# Fitting a nanobody to the strands and tail of ThiS

The sulfur carrier protein ThiS from Planctomycetota posed an awkward chemical problem. The site combined a small hydrophobic patch, charged residues on its flanks and a glycine-rich C-terminal tail that offered little but backbone. The binder was a nanobody, numbered here sequentially rather than by an antibody scheme. All structures and binding outcomes were computed, not measured.

Target sequence: MKLTLNGDEYSLPDDDWTVADLLEHLGLGGQAVAVEVNKQLVPKRRHDETNLTDGDVVEVVTLVGGG

Starting nanobody: QVQLVETGGGLVQPGGSLRLSCTASGYISDDDTLNWVRQAPGKGLEWLSGIYVGSGETYYVDSVKGRFTISRDNAKNTLYLQMNSLQPDDTAVYFCARVEHLRPGDWEDYWGQGTQVTVSS

This is the structural model for those sequences.
Amino acid sequence: MKLTLNGDEYSLPDDDWTVADLLEHLGLGGQAVAVEVNKQLVPKRRHDETNLTDGDVVEVVTLVGGG
Amino acid sequence: QVQLVETGGGLVQPGGSLRLSCTASGYISDDDTLNWVRQAPGKGLEWLSGIYVGSGETYYVDSVKGRFTISRDNAKNTLYLQMNSLQPDDTAVYFCARVEHLRPGDWEDYWGQGTQVTVSS
């Protein structure tokens, strides 16, 4: 699938990914980050249950305390 | 359950000032951080500022240093963002965020619904 990640095209090998999977793939597992998918904030408790789809617009920014 | 409520947004002229407030219901631990994040129309999220609850140490993105000041009133459980010298490109929805640290690598976040700031002549 293809995403827009922080304004850039980002490709994943298949379409079975959650927000949590994306963050781990980016090397951000365990870090406090703000995540937005299609202009909707996705809090940490929903990272594991939020599925990504082709064409999603994803924003990820680091918060204080995130490392 | 912790709830965060932002207030203080509105319409202001270029060069003007606003103070945003974020009031938390519930307990805020010394291990927590509090943050301001904004989103301009059609843009991504931008982290602006953060504060460590325990130490009181503050941090800012370079673009707002000298114009914005983060502060906190422990007795009122309220986070502030004093914004001076506002310009049209500061127009955005401003969110406050709490990060609760339970253990190393084990964190939760809590968000307000945001408050609109519009800078226009």
């Amino acid at each position: 699938m293809k995403l827009t990640l922080n304004g850039d095209e980002y490709s994943l090998p298949d379409d079975d990914w959650t927000v949590a999977d994306l963050l781990e793939h980016l090397g951000l597992g365990g870090q406090a980050v703000a995540v937005e998918v299609n202009k909707q904030l996705v809090p940490k408790r929903r990272h594991d249950e939020t599925n990504l789809t082709d064409g999603d617009v994803v924003e990820v920014v680091t918060l204080v305390g995130g490392g | 359950q912790v709830q965060l409520v932002e207030t203080g947004g509105g319409l202001v002229q270029p060069g003007g000032s606003l103070r945003l407030s974020c009031t938390a219901s519930g307990y805020i631990s010394d291990d927590d951080t509090l943050n301001w994040v904004r989103q301009a129309p059609g843009k991504g999220l931008e982290w602006l500022s953060g504060i460590y609850v325990g130490s009181g140490e503050t941090y800012y993105v370079d673009s707002v240093k000298g114009r914005f000041t983060i502060s906190r009133d422990n007795a009122k459980n309220t986070l502030y963002l004093q914004m001076n010298s506002l310009q049209p490109d500061d127009t955005a929805v401003y969110f406050c965020a709490r990060v609760e640290h339970l253990r190393p690598g084990d964190w939760e976040d809590y968000w307000g619904q945001g408050t609109q700031v519009t800078v226009s002549s």

In the starting model, the binder's framework residues L45, W47, F95 and W111 covered a patch including target A34, L41, V61, L63 and V64. Binder T33 and N35 in CDR1 hydrogen-bonded to the backbone of target V64, while CDR3 reached target Q31, K44 and G65. Each trial mutated the best design so far, called the template.

## Trial 1: D109->N + Y110->L

Modeling suggested that, upon D109->N + Y110->L, the binder lost much of its affinity. In CDR3, D109 had rested against target P43 and K44. Asparagine gave up that packing, although it kept the hydrogen bond to the K44 backbone and also bonded to that of target V33. Binder position 110 had no stable contact either way, but an effect on loop shape could not be excluded. Both mutations were dropped.

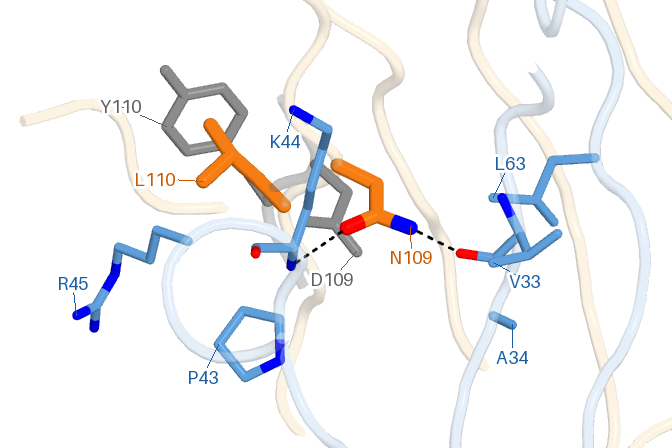
D109->N + Y110->L near target V33, P43 and K44, with old side chains gray, new ones orange and target residues blue. Only one of the repeated predictions is pictured each time, with dashes for its possible hydrogen bonds; a bond that most other predictions lack is treated as absent in the text.

## Trial 2: E108->Q + D109->M

If tested, E108->Q + D109->M would be expected to come out behind the template. Binder E108 had only grazed target K44 and R45, and glutamine made no lasting contact. M109 lay against target A32, V33 and L63, abandoning the K44 backbone bond, while binder L45 and W111 lost some packing. The new hydrophobic contacts apparently did not repay these losses, and the template stood.

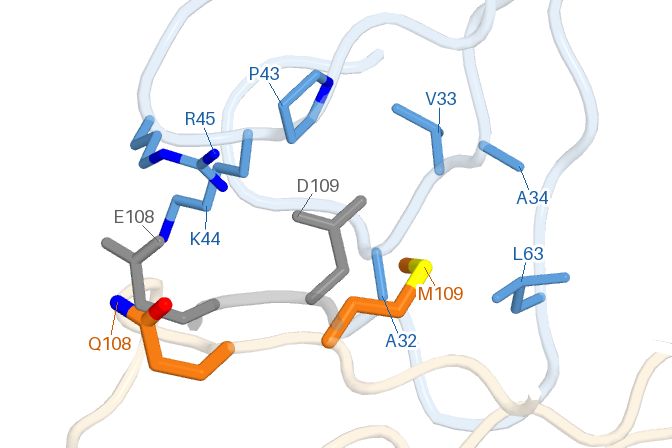
E108->Q + D109->M near target A32, V33, K44, R45 and L63.

## Trial 3: W107->R + D109->M

The W107->R + D109->M variant was predicted to bind far less tightly than the template. In CDR3, W107 had spanned target Q31, A32, V33, K44 and H47. The variant could not be placed reliably, so its contacts offered no explanation. Replacing a broad ring with a flexible cation beside a target lysine was plausibly unfavorable. Neither mutation was kept.

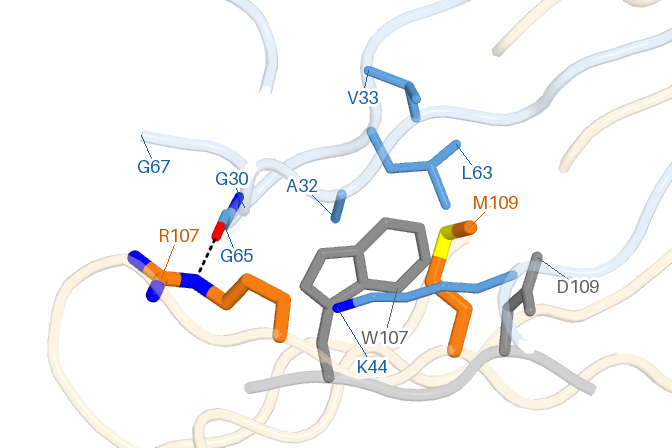
W107->R + D109->M near target A32, V33, K44 and L63.

## Trial 4: W107->I + D109->Q

The change was W107->I + D109->Q, and the predicted effect was a much looser hold. Again no dependable binding geometry emerged. Isoleucine preserved hydrophobicity without the reach of tryptophan, and glutamine removed a charge near target K44. Either could have mattered, and the starting design remained the template.

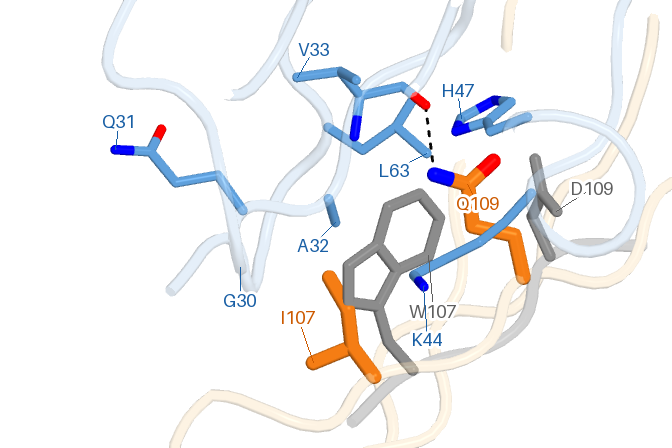
W107->I + D109->Q near target Q31, V33, K44 and H47.

## Trial 5: G50->A + W107->Y

Modeling suggested that G50->A + W107->Y gained the binder affinity. In CDR2, the methyl group of A50 turned a marginal contact with target V64 into packing. Binder Y107 left target H47 and the K44 backbone bond, but hydrogen-bonded to the backbone of V33 as well as Q31 and reached G66. Binder D106 also formed a salt bridge with target K44. The mutations' contributions could not be separated, and both entered the template.

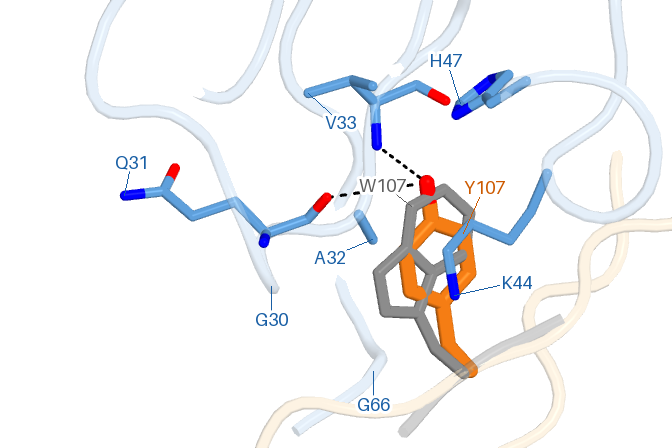
W107->Y among target Q31, V33, K44, H47 and G66.

## Trial 6: A50->G + Y52->G

In a test, A50->G + Y52->G would be expected to trail the template. Both CDR2 side chains had leaned on target V64, and the glycines left little or nothing in their place. Uncovering this hydrophobic residue was the likely cost, so A50 and Y52 stayed.

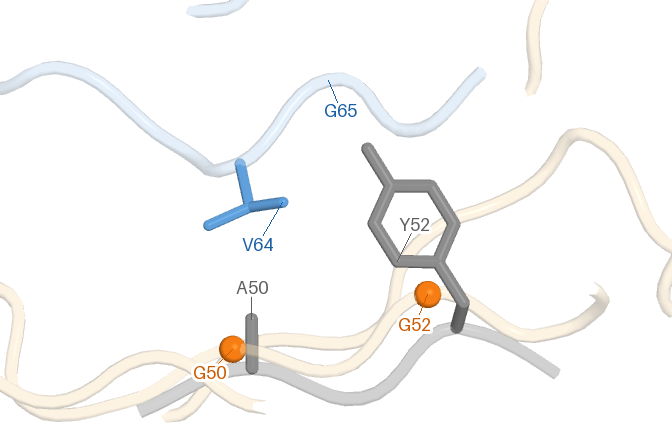
A50->G + Y52->G beside target V64 and G65.

## Trial 7: N35->L + Y107->Q

The N35->L + Y107->Q variant was predicted to bind much more weakly than the template and was discarded. Its placement was too uncertain to interpret. Chemically, leucine could not reproduce an asparagine side chain's hydrogen bond to the target V64 backbone, and glutamine lacked the ring that had covered target Q31 and A32.

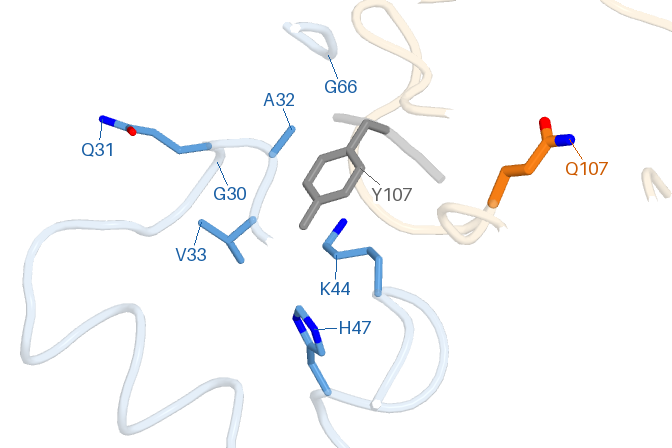
Y107->Q laid onto the earlier design's pose, near target Q31, A32, V33 and K44.

## Trial 8: Y52->G + Y107->W

With Y52->G + Y107->W, the computed hold on the target was looser. Binder W107 recovered its original contacts, while G52 lost touch with target V64. Binder Y59 picked up contact with that valine, but binder T33 lost its hydrogen bond to it and D106 lost its salt bridge. Together with trial 6, this suggested that Y52 was useful, without isolating it. The template was unchanged.

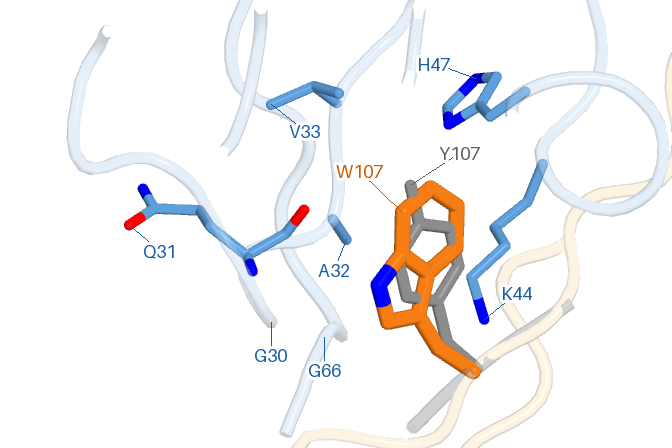
Y107->W among target Q31, A32, V33, K44 and H47.

## Trial 9: V99->I + Y107->M

Modeling indicated that V99->I + Y107->M cost the binder affinity. In CDR3, I99 traded contact with target L63 for A32. M107 still touched target Q31, A32 and K44 but lost the tyrosine's hydrogen bonds, and the binder's D106 salt bridge disappeared. Binder N35 also left target L63, so poorer coverage of that leucine may have contributed. Neither mutation was retained.

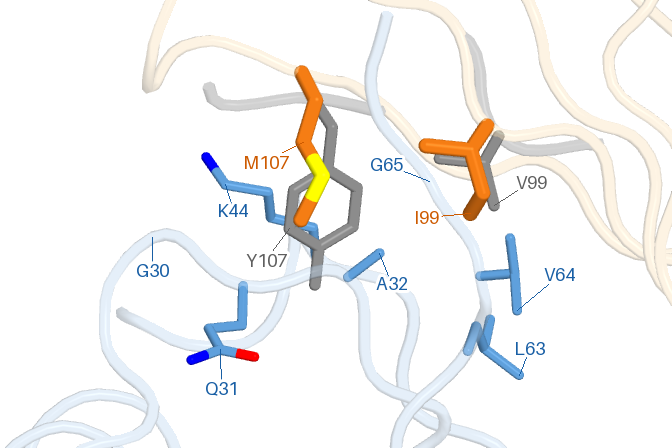
V99->I + Y107->M near target Q31, A32, K44, L63 and G65.

## Trial 10: G105->D + D109->Y

If tested, G105->D + D109->Y would be expected to fall far behind the template. No trustworthy complex was obtained. Tyrosine may have been too bulky beside target P43 and K44, or replacing the glycine may have strained CDR3. The pair was set aside.

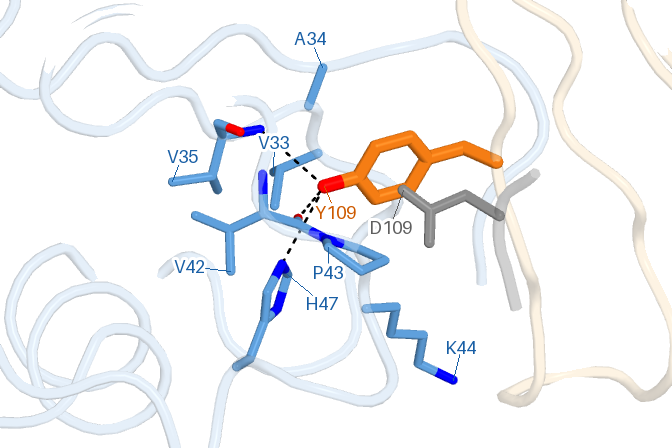
D109->Y near target V33, V42, P43 and K44.

## Trial 11: D31->Y + H101->Y

The D31->Y + H101->Y variant was predicted to bind more tightly than the template. In CDR3, H101 had hydrogen-bonded to the backbone of target G66, whereas Y101 lay against G66 and G67. Glycines leave their peptide planes exposed, which probably suited the larger ring. Binder position 31 in CDR1 made no stable contact before or after, leaving its role unclear. Both mutations were carried forward.

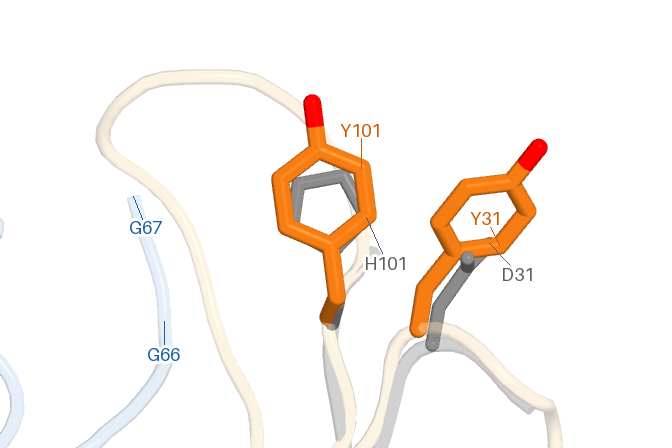
D31->Y + H101->Y with target G66 and G67.

## Trial 12: R103->G + Y107->F

The change was R103->G + Y107->F, and the predicted hold was tighter. Binder R103 had only brushed target G67, and glycine made no lasting contact. Lacking the hydroxyl, F107 gave up the bonds to target Q31 and V33 and settled between target G30, Q31 and A32 and the tail's G65 and G66. Binder Y31 and Y52 gained hydrogen bonds to the tail backbone. Closer enclosure of the tail seemed to outweigh the lost bonds, and the pair joined the template.

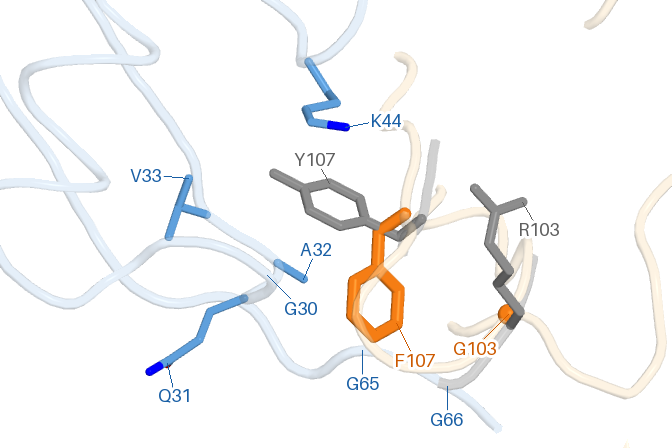
R103->G + Y107->F near target G30, Q31, A32, G65 and G66.

## Trial 13: T33->L + E108->Y

Modeling suggested that, upon T33->L + E108->Y, affinity fell sharply. Binder L33 still touched target V64, but neither it nor binder N35 bonded to that residue's backbone. In this template, E108 had hydrogen-bonded to the backbone of target K44 and R45 and formed a salt bridge with R45, all of which tyrosine lost. Either polar anchor could have accounted for the drop, and both mutations were rejected.

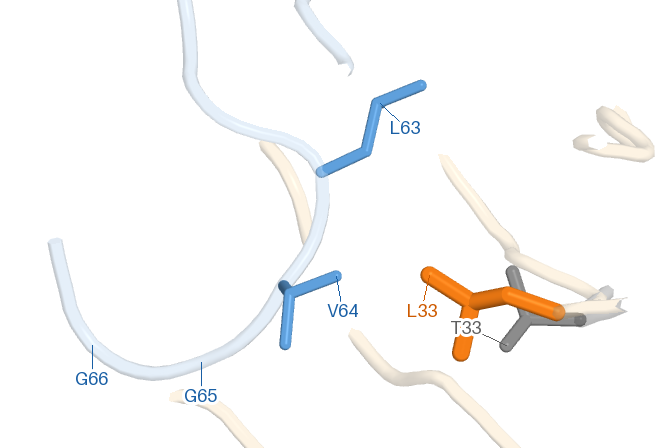
T33->L beside target L63, V64, G65 and G66.

## Trial 14: G105->R + F107->M

If tested, G105->R + F107->M would be expected to come out about level with the template. Binder R105 gained a salt bridge with target E24 and a hydrogen bond to the G29 backbone. Meanwhile, M107 lost the ring's contacts with target G30 and G66, and binder D106 lost its salt bridge. Gains and losses may have cancelled, and the template stood.

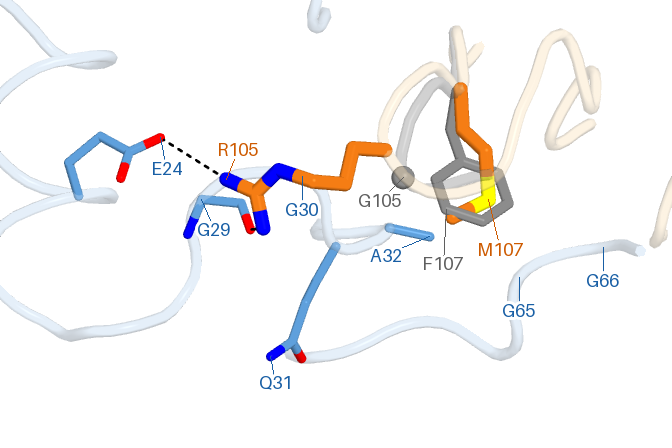
G105->R + F107->M near target E24, G29, G30, Q31 and G65.

## Trial 15: E108->W + D109->E

The E108->W + D109->E variant was predicted to bind far less tightly than the template. W108 stayed against target K44 and R45 but without the hydrogen bonds or salt bridge. E109 kept its charge, yet bonded to the backbone of target V33 instead of K44 and left P43. Packing and a nearby negative charge apparently could not replace well-positioned acids. Neither mutation was kept.

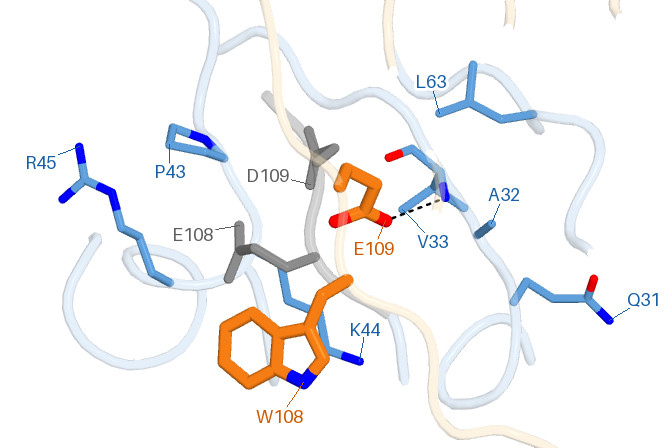
E108->W + D109->E near target V33, P43, K44 and R45.

## Trial 16: Y52->A + Y101->D

With Y52->A + Y101->D, the modeled hold was looser. A52 no longer engaged target V64, G65 or G66, and D101 only skimmed G66 and G67. Binder Y31 and T33 also lost their hydrogen bonds to the tail. Removing both rings probably left the tail poorly supported, so the tyrosines stayed.

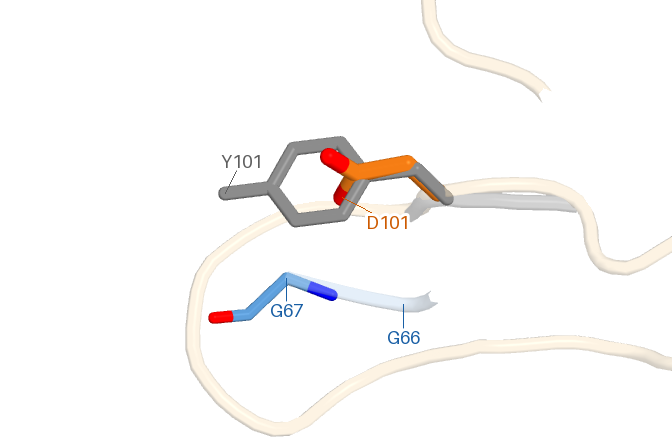
Y101->D beside target G66 and G67.

## Trial 17: Y31->S + G105->N

Modeling suggested that, upon Y31->S + G105->N, the binder roughly retained its affinity. Binder S31 lost the packing against target G67 but kept the backbone-to-backbone hydrogen bond, which needed no ring. N105 gained contact with target G30 as binder F107 lost it. These exchanges appeared to matter little on balance, and the template was unchanged.

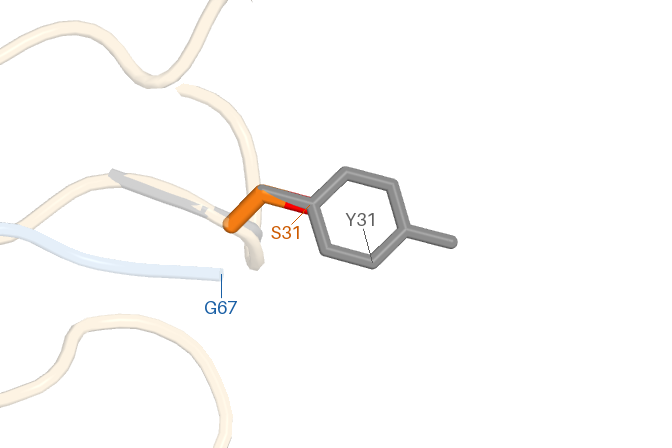
Y31->S beside target G67.

## The resulting design

The best design came from trial 12 and carried D31->Y + G50->A + H101->Y + R103->G + W107->F. It was predicted to bind far better than the start, with a confidently modeled interface.

Final nanobody: QVQLVETGGGLVQPGGSLRLSCTASGYISDYDTLNWVRQAPGKGLEWLSAIYVGSGETYYVDSVKGRFTISRDNAKNTLYLQMNSLQPDDTAVYFCARVEYLGPGDFEDYWGQGTQVTVSS

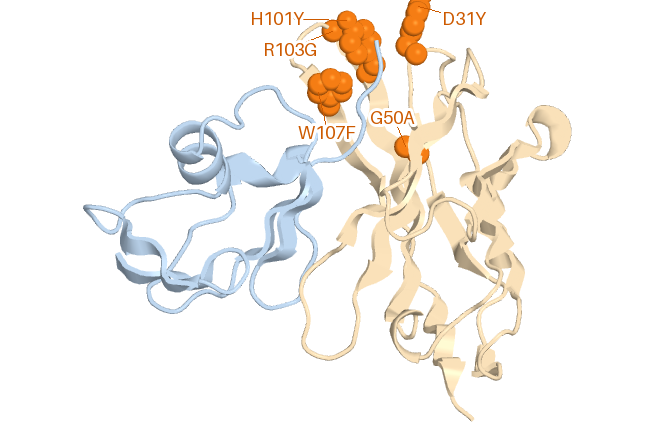
The final complex, with the target pale blue, the binder pale orange and side chains that differ from the start as orange spheres.

## What the predictions favored

Mutations always came in pairs, so preferences at single positions remained inferences. The binder's hydrophobic framework residues L45, W47, F95 and W111 formed the base of the interface and were never varied. Around target V64, the predictions favored small hydrogen-bonding residues at binder positions 33 and 35, with alanine at 50. Along the glycine tail, they favored aromatic rings at binder 52, 101 and 107. Phenylalanine occupied 107 in the best design, although methionine kept pace when paired with R105.

Against target K44 and R45, they favored the binder's acidic run of D106, E108 and D109. Every variant that replaced D109 fared worse, even with asparagine or glutamate. Binder positions 31 and 105 appeared more tolerant, apart from the variant containing D105.

The predictions argued against leucine at binder 33 or 35, aromatic replacements for E108, any tested substitute for D109, stripping the rings from 52 and 101, and arginine, isoleucine or glutamine at 107.